# Shaping a minibinder against a YHS domain-containing protein

Target sequence: MKHVIIFLFLGITTTTFSQQIDYNTSKGFVADGYDVVSYFIKTKPLKGNNKFTATFDGVKFKFVSEKNLKLFKANPKKYIPQYGGYCAYAIAAKKTKMQIDAETYEIRDGKLYLFYNAWFSNKLEDWKEGDTKKLQQKGDTNWKELQHKKQ

Starting binder sequence: MRRRRRSRRSRRRRRRRIREIVRGVLRAGGPALAEFLRFLDFMKDDEDMEEDLAEAEEVLAEAAQ

Here is the predicted structure of the unmutated complex.
């Protein structure tokens, strides 16, 4: 008594995006195409270029050099902006996802925070004027609730 | 809601800067003015911006007279 059971495994394409991290992207690029490594090693962030790109967690990143690309690939989470790259003040203080200016930033506790900045609204100023340590704690809590894409 | 702490001197400088921005946008007109008005609408419910928005609205009202 021998039965040969042939299982035809059909690839299941599922929409799993309710579990994906919601990154703030412009044309698919985090940080409006700025080099996320450059924030940590320069006094001024630098726009990436198309020759040096990486995909991580379903979104794209650009870099100014192969060196920075390799640094990112070795430890992506070290360089990715907090709160998906949304405005850190808006996440922390308003529980809202808000666009950013990629040149308005702060490195704090080894972490990258980006901020909205347009006209007379610079949310980095609000971040610095407040109790920034408490804002980081609130941001971390709020981001746990906001971090996933909606269906 | 987080309360801002700003000195009287800092607040005066900020008001002057806002007035300069609004008057510059009014002189430029066109697309710049349209973008600025959309910015004001985008920020209208931001409690941290209440004083700044009031200052901008005052300058706009002055220009309409």
């Amino acid at each position: 008594m021998k039965h040969v059971i042939i299982f035809l495994f059909l690839g299941i394409t599922t929409t799993t995006f309710s579990q994906q991290i919601d990154y703030n992207t412009s044309k698919g690029f985090v940080a409006d195409g700025y080099d996320v490594v450059s924030y940590f090693i320069k006094t001024k962030p630098l726009k990436g270029n198309n020759k040096f790109t990486a995909t991580f967690d379903g979104v794209k990143f650009k870099f100014v050099s192969e060196k920075n690309l390799k640094l990112f690939k070795a430890n992506p989470k070290k360089y990715i902006p907090q709160y998906g790259g949304y405005c850190a003040y808006a996440i922390a203080a308003k529980k809202t996802k808000m666009q950013i200016d990629a040149e308005t930033y702060e490195i704090r506790d080894g972490k990258l925070y980006l901020f909205y900045n347009a006209w007379f609204s610079n949310k980095l100023e609000d971040w610095k004027e407040g109790d920034t340590k408490k804002l980081q704690q609130k941001g971390d809590t709020n981001w746990k609730e906001l971090q996933h894409k909606k269906q | 809601m987080r309360r801002r702490r700003r000195s009287r001197r800092s607040r005066r400088r900020r008001r002057r800067r806002i007035r300069e921005i609004v008057r510059g946008v009014l002189r430029a007109g066109g697309p710049a003015l349209a973008e600025f008005l959309r910015f004001l609408d985008f920020m209208k419910d931001d409690e941290d911006m209440e004083e700044d928005l009031a200052e901008a609205e005052e300058v706009l009202a002055e220009a309409a007279q």

The target is a YHS domain-containing protein, or possibly one domain of it. The site centers on a target loop carrying Y116, W119, F120 and S121, flanked by the charged helical residues K94, K123, E125, D126 and E129. The 65-residue binder meets it with three helices and an arginine-rich N-terminal loop.

All structures and binding effects here are a prediction model's presumably sensible estimates, and none is a measurement. Each mutant is built from and compared with the working design, the best so far.

## Helix 2 and the N-terminal loop

The first mutant changes E to W at position 35, where the binder's helix 2 rests against target W119. It is predicted to diminish binding. The model finds no reliable placement for the mutant, perhaps because the bulky indole does not fit beside W119.

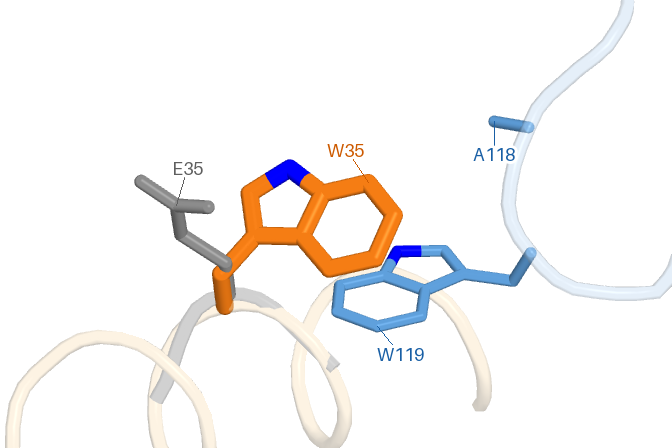
E to W at position 35, overlaid on the earlier pose near A118 and W119, with the old side chain gray, the new one orange and target residues blue. These views use one predicted model apiece and draw its polar contacts as dashes; the text goes by what most predictions agree on, which may be fewer bonds.

Next come R to A at position 2, which grazes target Y89, and F to Y at position 36, which lies against W119 and F120. Predicted binding diminishes. A2 has no steady partner, and Y36 still touches both rings, but binder L40 loses F120 and F42 loses Y116. The added hydroxyl may disturb a greasy pocket, though neither mutation is tested alone.

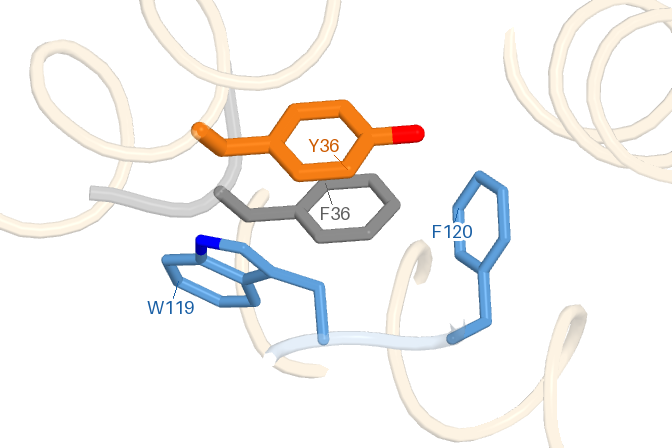
F to Y at position 36, with target W119 and F120.

Another mutant combines R to L at position 6, which forms salt bridges with target D126 and E129, and L to Y at position 53, which touches F120 from helix 3. Binding is predicted to stay about the same, so the starting design remains. Neither new residue holds a steady contact, the pose shifts, and binder L40, F42 and M43 lose contacts. These losses do not explain the neutral result.

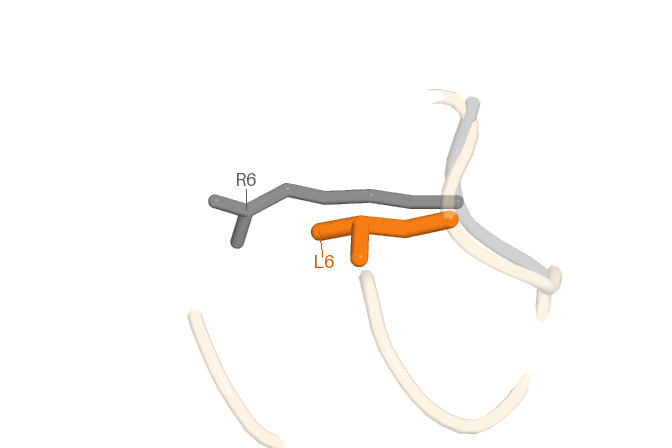
R to L at position 6, with the old binder overlaid on the new pose and no target residue near enough to draw.

## The edge beside Y116

Binder F42, on helix 2, leans on target M98 and Y116. Changing F to R at position 42 is predicted to boost binding, and this mutant becomes the working design. R42 hydrogen-bonds to Y116, while binder M1 gains contact with target A93 and L135. A long side chain with a polar tip may suit this edge better than a hydrophobic ring.

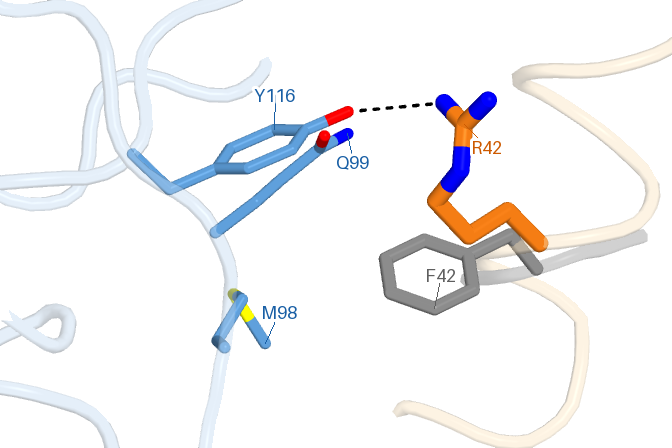
F to R at position 42, with target M98, Q99 and Y116.

The next mutant pairs A to L at position 32, which brushes target W119, with R to F at position 42, the hydrogen-bond partner of Y116. The pair is expected to diminish binding. L32 settles against W119 and F42 returns to M98 and Y116, while binder M1 loses A93 and R6 loses E129. Undoing the previous mutation is the likely cause, and leucine's own effect is unresolved.

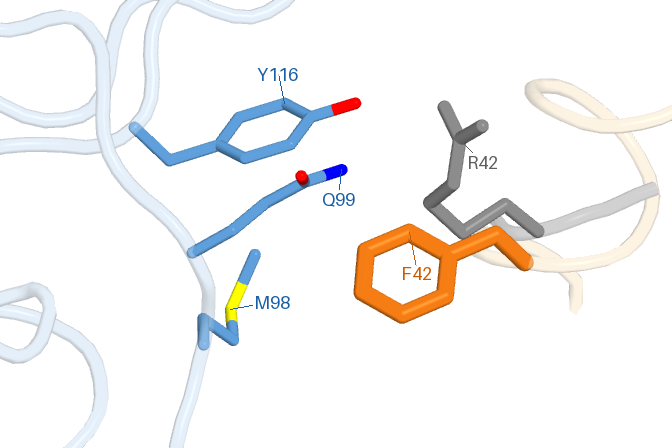
R to F at position 42, with target M98, Q99 and Y116.

## Helices 2 and 3 around F120

Binder F39 lies along the target loop, touching Y116 and A118 through S121, while D48 hydrogen-bonds to Y89 and forms a salt bridge with K94. With F to W at position 39 and D to L at position 48, predicted binding diminishes. W39 hydrogen-bonds to Y116 but leaves A118, and L48 keeps only nonpolar contact with Y89 and K94. Binder R14 and R42 also lose their hydrogen bonds. The larger ring may displace its neighbors, but either mutation could be responsible.

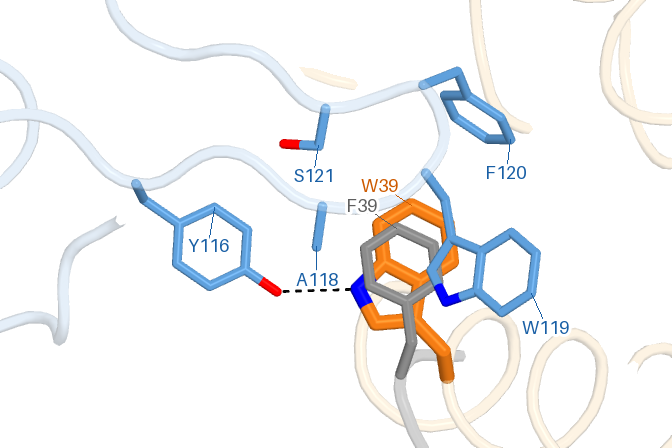
F to W at position 39, with target Y116, A118, W119, F120 and S121.

M to D at position 49 replaces a helix 3 residue that touches target F120 and S121. The model predicts diminished binding. D49 forms a salt bridge with K123 but sits near the like-charged D126, and binder R14 loses its hydrogen bond to the F120 backbone. The new ion pair probably cannot repay the repulsion and the lost hydrophobic contact.

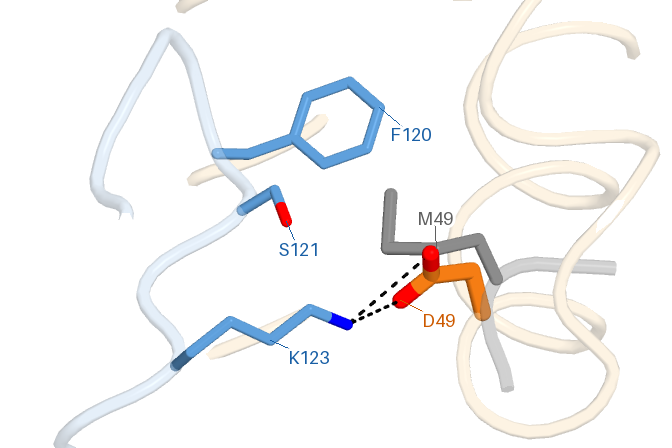
M to D at position 49, with target F120, S121 and K123.

L to Y at position 53 now appears alone, again replacing a contact with target F120. This time it is predicted to diminish binding. Y53 only skims F120, and binder M43 loses Y116. Tyrosine seems to fit less well than leucine, although the earlier neutral pair suggests that the cost depends on context.

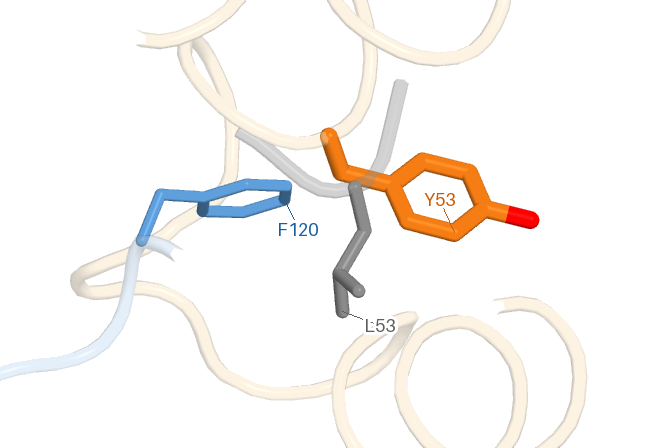
L to Y at position 53, with target F120.

Next are R to G at position 4, which grazes target E129, and F to H at position 39, the ring lying along the target loop. Predicted binding diminishes sharply, and no dependable pose emerges. A smaller, more polar ring plausibly serves the aromatic patch poorly, though glycine may contribute.

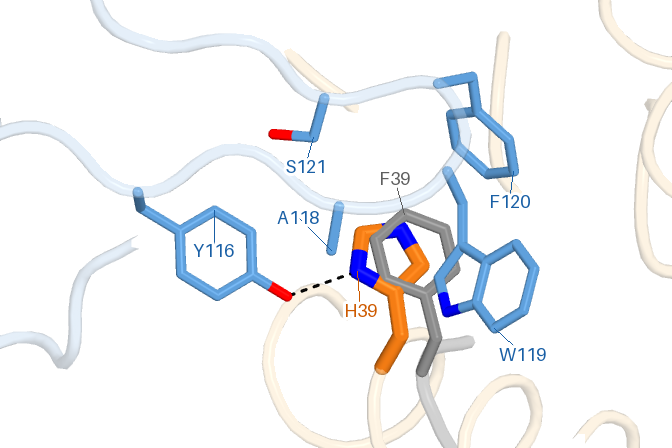
F to H at position 39, with target Y116, A118, W119, F120 and S121.

F to E at position 36 replaces the binder ring that meets target W119 and F120. This mutation is expected to diminish binding greatly. The model cannot place the binder with confidence, probably because a charge now occupies a hydrophobic position. The milder tyrosine result is consistent with this reading.

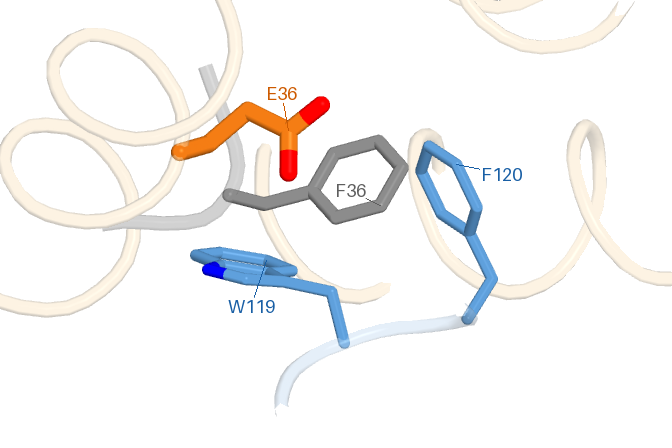
F to E at position 36, with target W119 and F120.

## The W119 face and the K94 flank

One mutant combines A to R at position 32, lightly touching target W119, with D to N at position 48, the partner of Y89 and K94. Together they are predicted to boost binding, and both enter the working design. R32 lies against W119, while N48 only brushes Y89 and D126. Binder M1 loses its contacts, and D46 comes near the like-charged D126. Arginine may cover the indole well, and asparagine may ease repulsion from D126, but the credit cannot be divided.

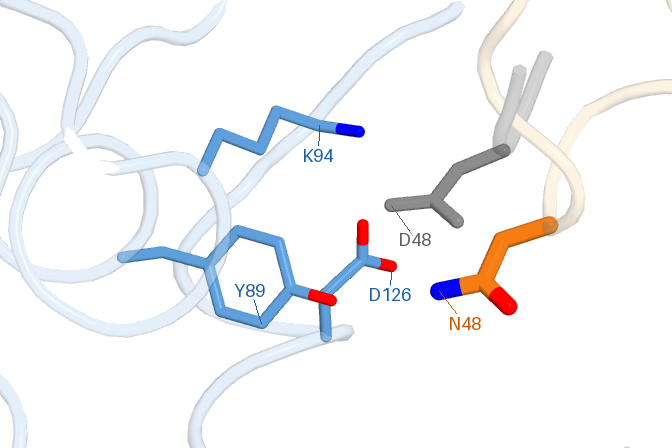
D to N at position 48, with target Y89, K94 and D126.

The following mutant has R to N at position 4, at the fringe of target E129, and F to I at position 39, against Y116 and W119 through S121. A steep drop in binding is predicted, with no trustworthy pose. Branched isoleucine may be unable to replace a flat ring. Every substitution at 39 has accompanied a loss, though always alongside another mutation.

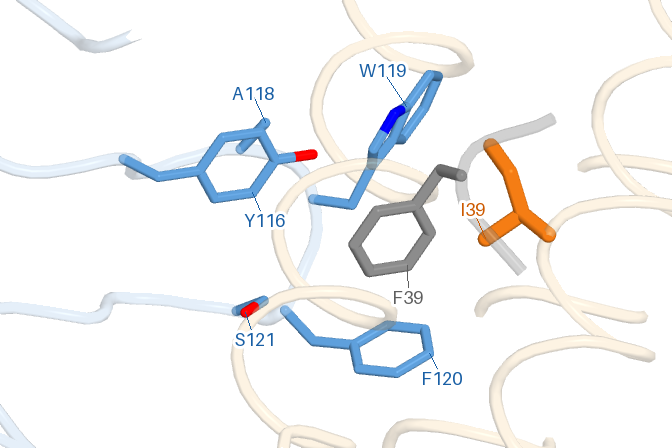
F to I at position 39, overlaid on the earlier pose near target Y116, A118, W119, F120 and S121.

E to A at position 35 shortens a side chain resting on target W119. Predicted binding is essentially unchanged, and the working design keeps E35. A35 makes only faint contact with W119. Considering the tryptophan mutant too, this position seems to tolerate trimming better than added bulk.

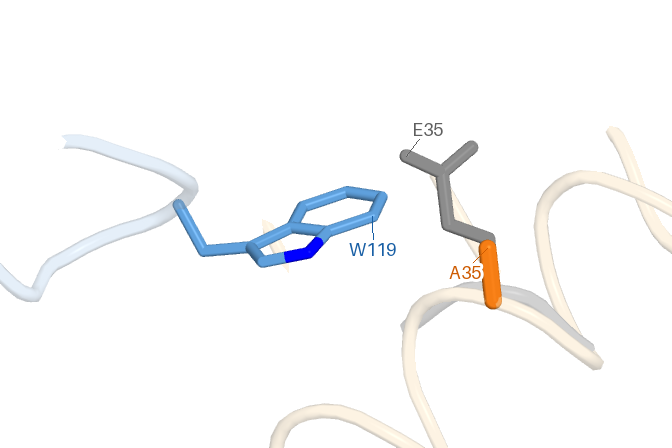
E to A at position 35, with target W119.

## Helix 1 and the approach to E129

Binder R14 hydrogen-bonds to the backbone of target F120. The mutation R to F at position 14 is predicted to boost binding and joins the working design. The pose shifts, with F14 against the F120 ring and binder R17 taking over the backbone hydrogen bond. R6 gains a salt bridge with D126, while F39 loses Y116 and S121, and M43 loses Y116. The likely benefit is extra aromatic contact without giving up the polar one.

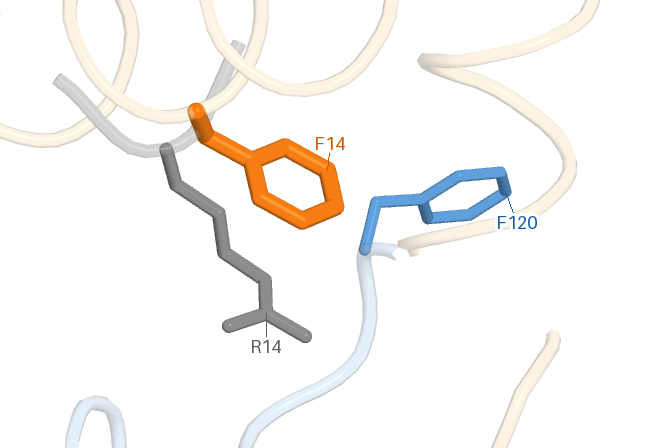
R to F at position 14, with target F120 and the old binder overlaid on the new pose.

In this pose, binder S7 hydrogen-bonds to target E129 through both backbone and side chain, and I18 touches F120. Changing S to D at position 7 and I to E at position 18 greatly diminishes predicted binding. D7 has no steady contact, and although E18 still touches F120, the pose shifts and F14 and R17 lose their F120 contact and backbone hydrogen bond, respectively. Repulsion from E129 and a charge beside F120 are both plausible causes.

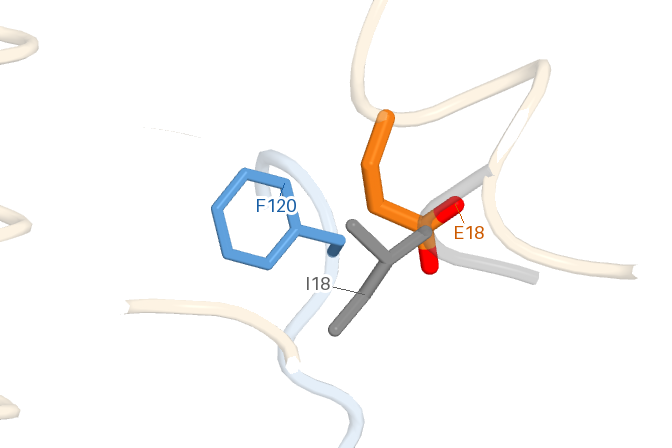
I to E at position 18, with target F120.

Binder S10 also hydrogen-bonds to E129. With S to I at position 7 and S to N at position 10, binding is expected to diminish severely. No convincing pose remains. Small hydroxyl side chains may be what fits against this glutamate, though the two mutations are not separated.

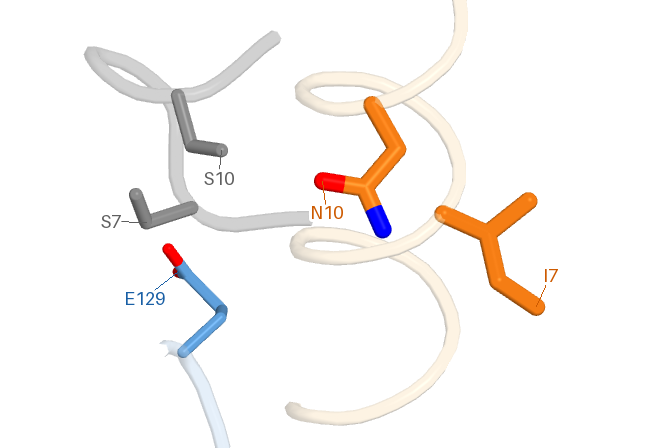
S to I at position 7 and S to N at position 10, overlaid on the earlier pose near target E129.

## The complex as a whole

The best design carries R to F at position 14, A to R at position 32, F to R at position 42 and D to N at position 48. It is predicted to bind far better than the start, with a confidently modelled interface.

Final sequence: MRRRRRSRRSRRRFRRRIREIVRGVLRAGGPRLAEFLRFLDRMKDDENMEEDLAEAEEVLAEAAQ

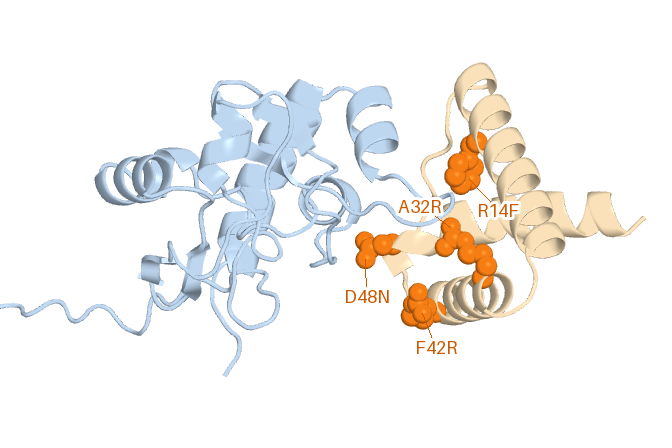
The final complex, with the target pale blue, the binder pale orange and side chains that differ from the start as orange spheres.

The predictions favor a hydrophobic cradle for target W119 and F120: phenylalanines at binder positions 14, 36 and 39, supported by I18, I21, V25, L40 and M43. R32 covers W119, and M49 now meets M98, Y116 and S121. Arginine is preferred to phenylalanine at 42, although it no longer makes a steady contact in the final pose.

Around the cradle, they favor matched polar groups: S7 and S10 for target E129, R6 for D126, R17 for E125 and the F120 backbone, N48 for T96, and E51 and D52 for K94 and K123. They disfavor acidic residues at 36 and 49, and probably at 7 and 18, along with tryptophan at 35, tyrosine at 53 and the tested replacements for F39.